# Editing an antibody against excisionase

The surface this antibody covers on excisionase, a protein from Pseudomonadota, is mainly two helices and the short loop between them. Acidic side chains sit there beside small polar residues, a glycine and a proline.

Target sequence: MSTGTAPKTYRWVKLSKHCEETGDTPDAVHARRRKRVWTDGVQCRLGPDGNLYINPEEYNTWVESQPQQLHAHAA

Starting antibody, heavy and light variable domains: VH: QVQLVQSGAEVKKPGASVKVSCKASGYTSTRSLDHWVRQAPGQGLEWMGRILFFSGNTKYAPRLQDRVTMTRDTSTSTVYMELSSLRSEDTAVYYCARKYMGSVALYWGQGTTVTVSS VL: DVVMTQSPLSLPVTLGQPASISCKSSQSLEDDDGDSFLHWFQQRPGQSPRRLIYKASNRDSGVPDRFSGSGSGTDFTLKISRVEAEDVGVYYCMQQYSDNHTFGQGTRLEIK

Predicted starting complex, target first:
């Protein structure tokens, strides 16, 4: 039986919740994992229950490290 | 109560640009996800892109990514959508939609008609 | 791109009768958690769109319980148990499984 309490920090959240809150998508997450853009254990992690979990803090760090999409059509 | 108010109708010529604003009132959190959706006359809905209001991070529909820019102003709780190199097929009603983190609600602006004609 | 196909495209219904709208996607919208990233929207004449159902079966706040969503993976259904005059409009399914969110073509519901 579980302790009946959730962790006080939500360091790892399920993929569905992450996508719902941030506008990220399952397809994009899977692509980043396949292409090794994300490292398992850093931005994402497969849990013992078989679900994929996302670290919100590492997600935000990764987002902020990327070139802004404005550069894609600034020419 | 949350309201999204968009800027007024615009008439543009081909090749010009348009910038539509969407201002939120009634709730001031910066933790929101803002979308733009358009609808050409008599046609269905087309998703254009979204912006994470807090960070300014964007994702655009591939068909539009070379012409669309979304920005925001956190001090006024306003998002902007700019579409450049306008064509007649860009004639549409443009809608903004906002979801706040931790809320189930999705709020919509009233729509902004953009007409592109020669 | 994920293609969303709705049927029927036109749906005349008698007041008080049920209505059913199908949405099929070109790929599975089900994530690792078993959730399907399929949403349903209603657009009444002259109004902005309104989300009715999120993640296939979850009714948005303020949406009457006569609206229900079901399905998973690639096949989804929106049902209205008893159509009322205020239900006239166009209904869209939309996927958020991929970055390029895409809508179905829409189903126009009319009272006959």
């Amino acid at each position: 039986m579980s302790t009946g309490t959730a962790p006080k920090t939500y360091r790892w959240v399920k993929l569905s919740k992450h996508c719902e809150e941030t506008g990220d998508t399952p397809d994009a997450v899977h692509a980043r994992r396949r292409k090794r853009v994300w490292t398992d254990g850093v931005q994402c992690r497969l849990g013992p229950d078989g679900n994929l979990y996302i670290n919100p803090e590492e997600y935000n760090t990764w987002v902020e490290s990327q070139p802004q999409q404005l550069h894609a059509h600034a020419a | 109560q949350v309201q999204l108010v968009q800027s007024g109708a615009e008439v543009k010529k081909p090749g010009a640009s348009v910038k539509v604003s969407c201002k939120a009132s009634g709730y001031t959190s910066t933790r929101s996800l803002d979308h733009w959706v358009r609808q050409a006359p008599g046609q269905g809905l087309e998703w254009m892109g979204r912006i994470l209001f807090f960070s300014g991070n964007t994702k655009y529909a591939p068909r539009l990514q070379d012409r669309v820019t979304m920005t925001r102003d956190t001090s006024t709780s306003t998002v902007y959508m700019e579409l450049s190199s306008l064509r007649s097929e860009d004639t549409a009603v443009y809608y903004c939609a906002r979801k706040y983190m931790g809320s189930v609600a999705l709020y919509w602006g009233q729509g902004t008609t953009v007409t592109v004609s020669s | 791109d994920v293609v969303m196909t709705q049927s029927p495209l036109s749906l005349p219904v008698t007041l008080g009768q049920p209505a059913s709208i199908s949405c099929k996607s070109s790929q599975s919208l089900e994530d690792d958690d078993g959730d399907s990233f399929l949403h349903w929207f209603q657009q009444r004449p002259g109004q902005s769109p309104r989300r009715l159902i999120y993640k296939a079966s979850n009714r948005d706040s303020g949406v009457p319980d006569r609206f229900s969503g079901s399905g998973s993976g690639t096949d989804f259904t929106l049902k209205i148990s008893r159509v009322e005059a205020e239900d006239v409009g166009v209904y869209y399914c939309m996927q958020q499984y991929s970055d390029n969110h895409t809508f179905g073509q829409g189903t126009r519901l009319e009272i006959k």

All structures and binding effects described here are computed, not measured. Numbering runs sequentially along each chain and follows no antibody scheme. Antibody residues are marked heavy or light, and unmarked residues belong to the target. Each candidate is built on and compared with the parent sequence, the best design so far.

1. The edit is light Tyr97 to Ala. The tyrosine rests against Pro26 and Asp27 and shares a backbone hydrogen bond with Asp27. The candidate comes out far behind in the prediction, with no reliable binding position, so tyrosine stays. Alanine could make the same backbone bond, which suggests that the large side chain matters.

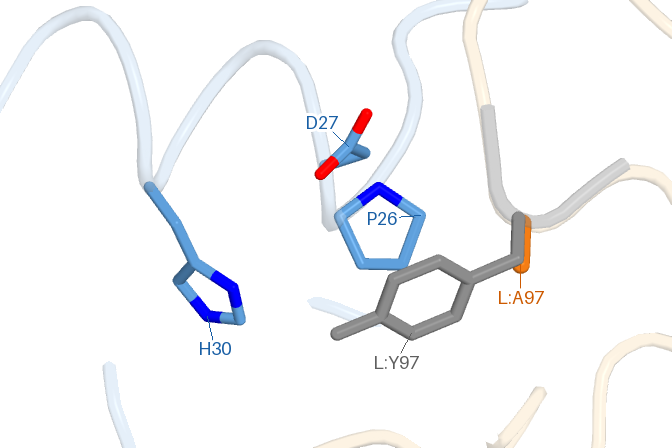
Light Tyr97 to Ala, overlaid on the parent pose, with the old side chain gray, the new one orange and target Pro26, Asp27 and His30 blue. Dashes in these pictures mark polar contacts in a single prediction; some don't hold up in repeat predictions, and the text doesn't count them.

2. Light Asp99 to Gln changes a residue that hydrogen bonds to Thr25 while lying near the similarly charged Asp24. The prediction puts this candidate behind and cannot place it confidently. Aspartate is kept: its short reach to Thr25 may be worth more than relief from charge repulsion.

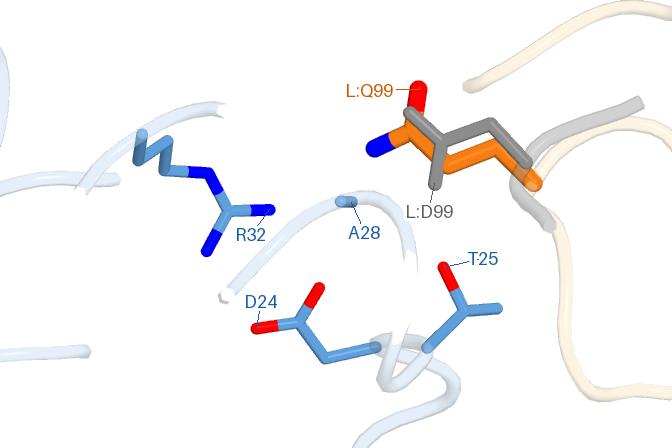
Light Asp99 to Gln, with Asp24, Thr25, Ala28 and Arg32.

3. Heavy Met101 to Leu puts a branched side chain where a flexible one grazes Glu21. Leucine falls behind in the prediction and is dropped. Its complex is uncertain, and methionine's faint contact does not explain the loss.

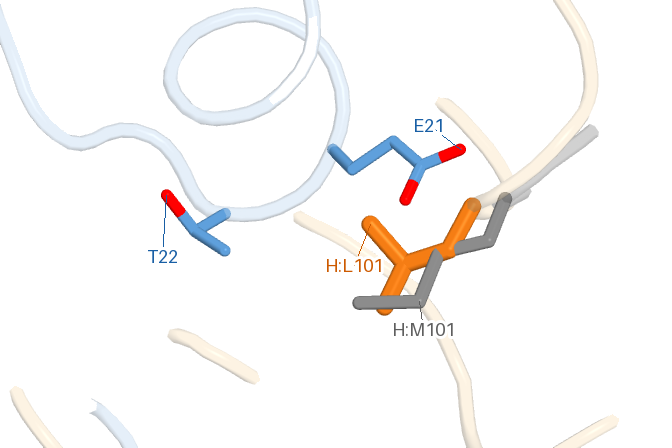
Heavy Met101 to Leu, beside Glu21 and Thr22.

4. This candidate combines heavy Val104 to His with light Gln96 to Ser. The valine has no consistent target contact, and the glutamine only brushes Thr25 and Pro26. The pair comes out ahead in the prediction and enters the parent sequence. Histidine lies against Glu20 and hydrogen bonds to it, while serine remains peripheral. Elsewhere, light Asp33 gains a hydrogen bond to Ser16, and heavy Lys99 loses its salt bridge to Glu21. A new partner for acidic Glu20 is a plausible benefit, but neither edit is tested alone.

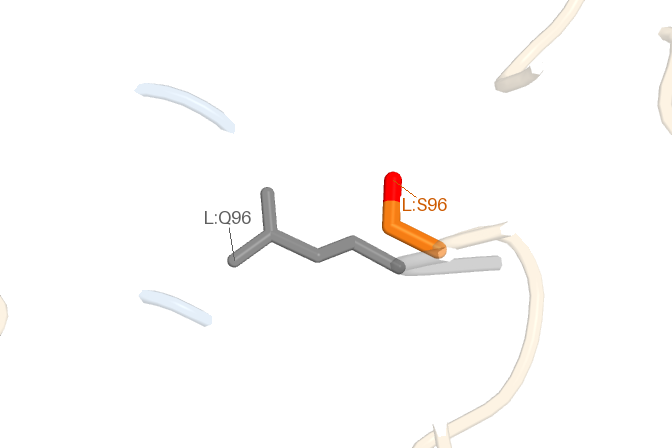
Light Gln96 to Ser, with no target residue near enough to draw.

5. Light Asp33 to Leu comes with light Phe37 to Gly. The aspartate touches Lys14 and hydrogen bonds to Ser16 and the Leu15 backbone, while the phenylalanine covers Ser16, Cys19 and Pro26. Far behind in the prediction, the candidate is discarded. No dependable pose emerges. Removing the ring probably leaves a gap, though leucine may also contribute.

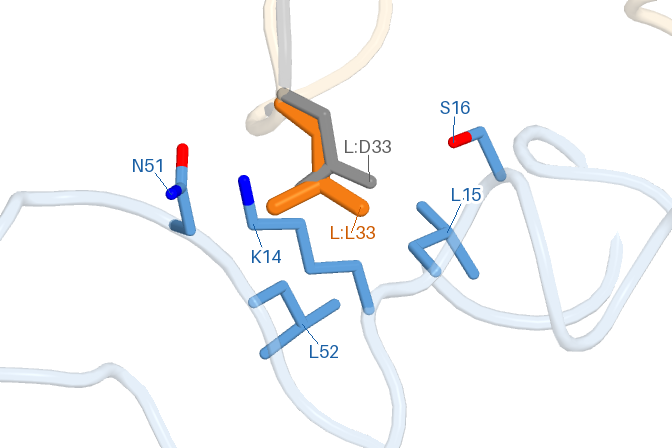
Light Asp33 to Leu, overlaid on the parent pose near Lys14, Leu15 and Ser16.

6. Light Ser98 to Asp alters a small residue that sits against Asp27. This one lands behind in the prediction, so serine remains. The new contacts are uncertain, but repulsion between neighboring aspartates is a reasonable explanation.

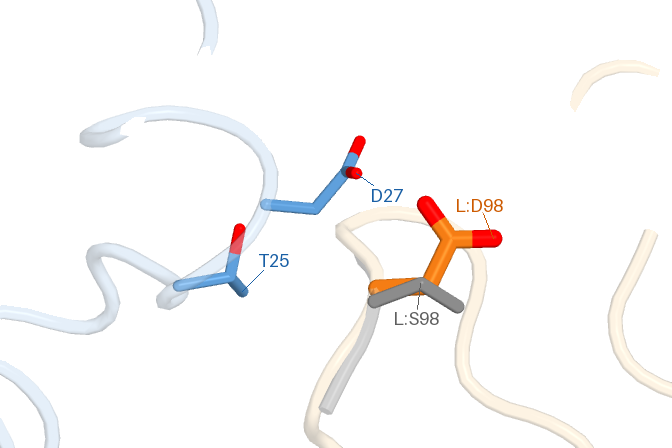
Light Ser98 to Asp, with Thr25 and Asp27.

7. Heavy Met101 to Asp replaces a side chain that now leans on Glu21. The prediction comes out about level, and the parent sequence stands. Aspartate keeps the contact despite the like charges. Heavy Leu33, Arg50 and Lys99 gain packing while light Asp33 loses a bond to Ser16, so gains and costs may cancel.

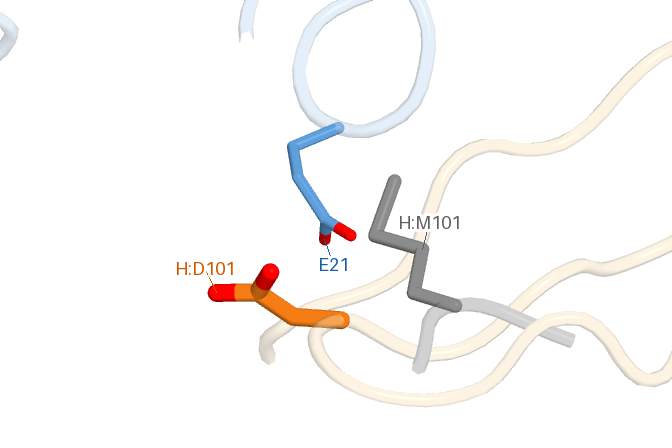
Heavy Met101 to Asp, next to Glu21.

8. Light Asp35 to Asn removes the charge from a residue that touches and hydrogen bonds to Ser16. The candidate roughly ties in the prediction and is not adopted. Asparagine makes the same contacts, suggesting that the hydrogen bond needs no charge.

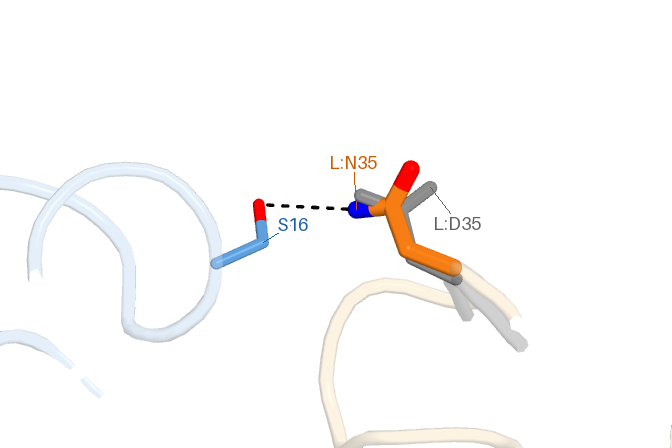
Light Asp35 to Asn, next to Ser16.

9. Heavy Leu33 to Gly is paired with light Ser96 to Asn. The leucine meets Gly23, and the serine skims Thr25 and Pro26. Together the edits come out behind in the prediction, and neither is kept. Glycine makes no lasting contact and asparagine stays marginal, although heavy Met101 now reaches Thr22. Lost leucine packing is a possible cause.

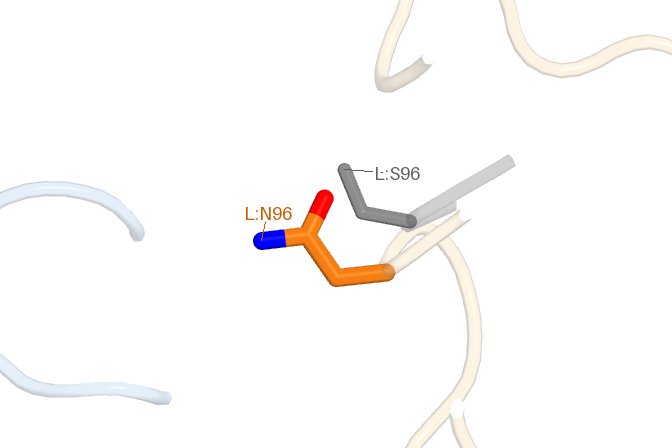
Light Ser96 to Asn, with no target residue in drawing range.

10. Heavy Asn57 to Asp and heavy Gly102 to Leu change residues in faint contact with Val63 and Glu21, respectively. The prediction leaves this candidate far behind, without a trustworthy pose, and the parent sequence holds. The loop may need glycine's small size or flexibility, but the added charge could also be responsible.

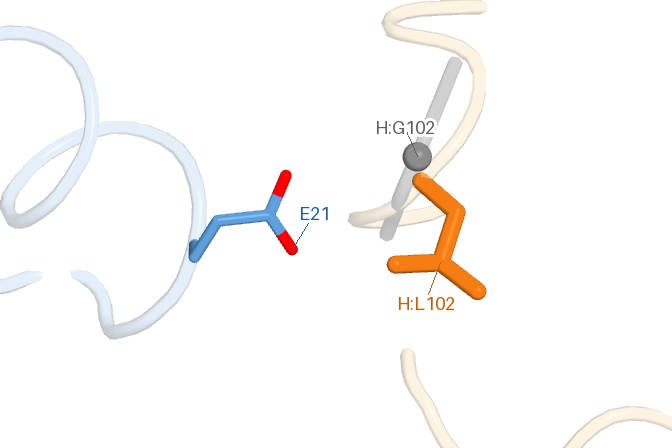
Heavy Gly102 to Leu, overlaid on the parent pose beside Glu21.

11. Heavy Arg50 to Glu reverses the charge of a residue that hydrogen bonds to the Gly23 backbone. It comes out far behind in the prediction, so arginine stays. The complex cannot be modelled confidently. Glutamate cannot donate arginine's hydrogen bond, and its charge probably suits this acidic surface poorly.

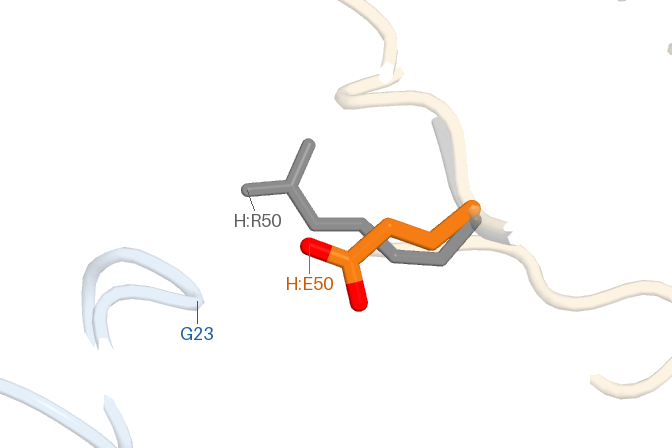
Heavy Arg50 to Glu, overlaid on the parent pose beside Gly23.

12. Heavy His104 to Ser and light Asp99 to Pro replace hydrogen bond partners of Glu20 and Thr25, respectively. In the prediction the pair falls far behind and is set aside. There is no reliable pose to inspect. Serine may be too short to reach Glu20, while proline lacks a polar side chain and could distort its loop.

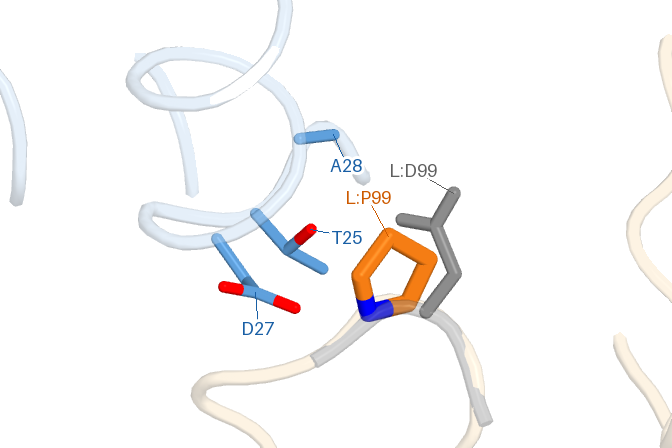
Light Asp99 to Pro, overlaid on the parent pose with Thr25, Asp27 and Ala28.

13. Light Asp33 to Ser shortens the residue that contacts Lys14 and hydrogen bonds to Leu15 and Ser16. Serine comes out ahead in the prediction and is carried forward. It merely grazes Asn51, and light Asp31 loses its packing against Pro26. However, heavy Leu33 now meets Thr22, and heavy Lys99 touches Glu20 and regains its salt bridge to Glu21. A smaller, neutral residue may let the heavy chain settle more favorably.

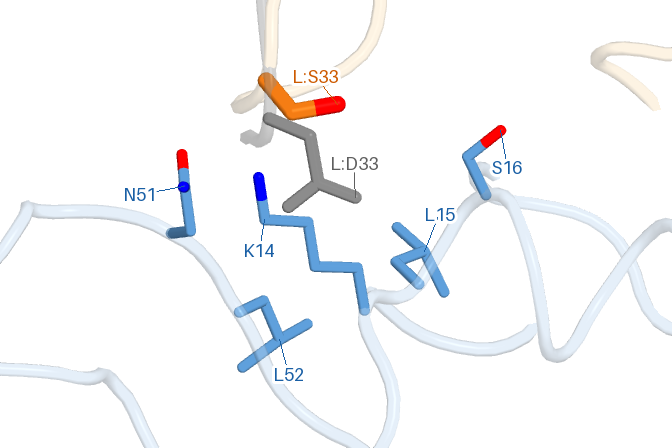
Light Asp33 to Ser, with Lys14, Leu15, Ser16 and Asn51.

14. Heavy Gly102 to Ile accompanies light Asp32 to Tyr. The glycine backbone hydrogen bonds to Glu21, while the aspartate touches Asn51 and Leu52 and bonds to the latter's backbone. The candidate ends up behind in the prediction and is dropped. The antibody shifts: tyrosine contacts His30, Leu46, Asn51 and Leu52 and hydrogen bonds to Arg33, but isoleucine loses hold of Glu21, and heavy Leu33, Tyr60 and Lys99 lose packing. Those losses may outweigh tyrosine's gains.

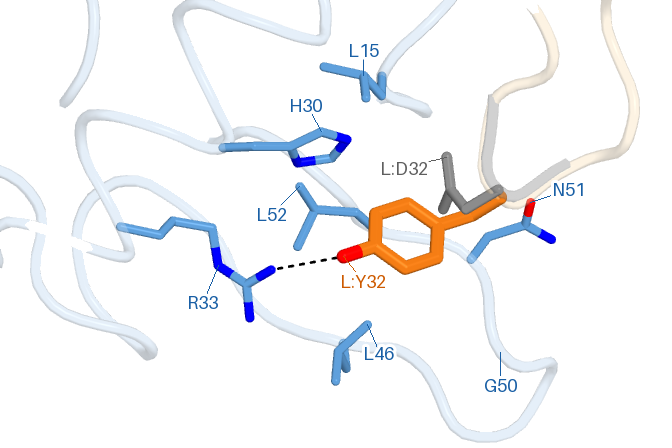
Light Asp32 to Tyr, among His30, Arg33, Leu46, Asn51 and Leu52.

15. Heavy Leu33 to Asn puts a polar side chain where leucine covers Thr22 and Gly23. The prediction places it behind, so leucine is retained. Asparagine only skims the stretch from Glu20 to Gly23. Heavy Leu52 and Tyr60 lose contact with Thr22 and His71, respectively, and the heavy Lys99 salt bridge disappears. Nonpolar packing here seems to support the surrounding contacts.

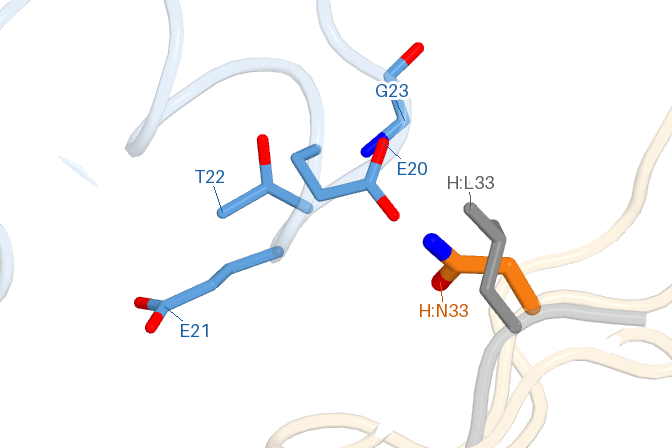
Heavy Leu33 to Asn, facing Glu20, Glu21, Thr22 and Gly23.

16. Light Asp31 to Glu lengthens a side chain that only just reaches Leu15, Ser16 and Pro26. This candidate moves ahead in the prediction and becomes the parent sequence. Glutamate settles against Ser16 and Pro26, although heavy Tyr60 parts from His71 and light Ser98 from Asp27. With the charge unchanged, extra reach is the likely advantage.

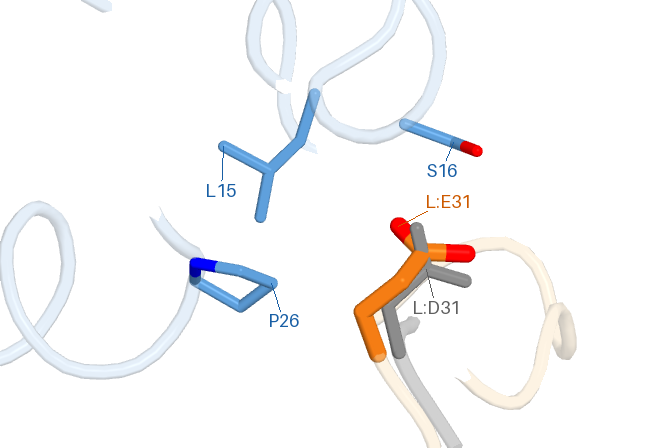
Light Asp31 to Glu, with Leu15, Ser16 and Pro26.

The best design overall is: VH: QVQLVQSGAEVKKPGASVKVSCKASGYTSTRSLDHWVRQAPGQGLEWMGRILFFSGNTKYAPRLQDRVTMTRDTSTSTVYMELSSLRSEDTAVYYCARKYMGSHALYWGQGTTVTVSS VL: DVVMTQSPLSLPVTLGQPASISCKSSQSLEEDSGDSFLHWFQQRPGQSPRRLIYKASNRDSGVPDRFSGSGSGTDFTLKISRVEAEDVGVYYCMQSYSDNHTFGQGTRLEIK

It carries heavy Val104 to His, light Gln96 to Ser, light Asp33 to Ser and light Asp31 to Glu. It comes out far ahead of the starting antibody in the prediction, with moderate confidence in the modelled interface.

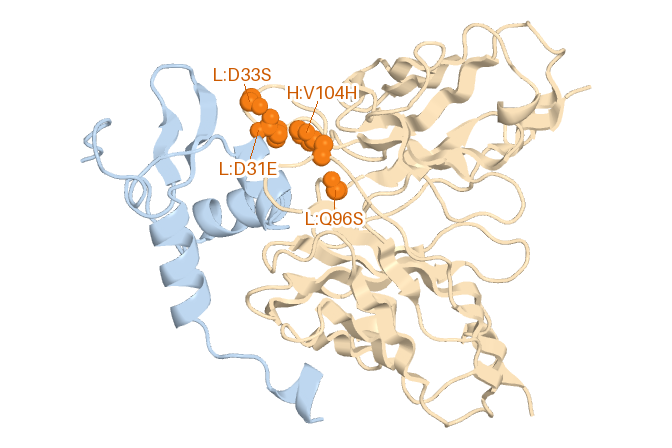
The whole final complex, with the target pale blue, the antibody pale orange and side chains that differ from the start as orange spheres.

For this target, the predictions favor aromatic side chains at light 37 and 97 around Pro26, glutamate's reach at light 31, and nonpolar leucine at heavy 33 over Thr22 and Gly23. The favored design meets Glu20, Glu21 and the Gly23 backbone with positive charges or hydrogen bond donors: heavy Arg50, Lys99 and His104, plus light Lys55. Short polar residues suit the remaining sites, with serine at light 33, aspartate or asparagine at light 35 for Ser16, and aspartate at light 99 for Thr25.

The predictions disfavor acids at heavy 50 and light 98, and trimming away the aromatic rings. Bulk at heavy Gly102 also looks risky, though the evidence there, as for light Phe37 and heavy His104, comes only from paired edits.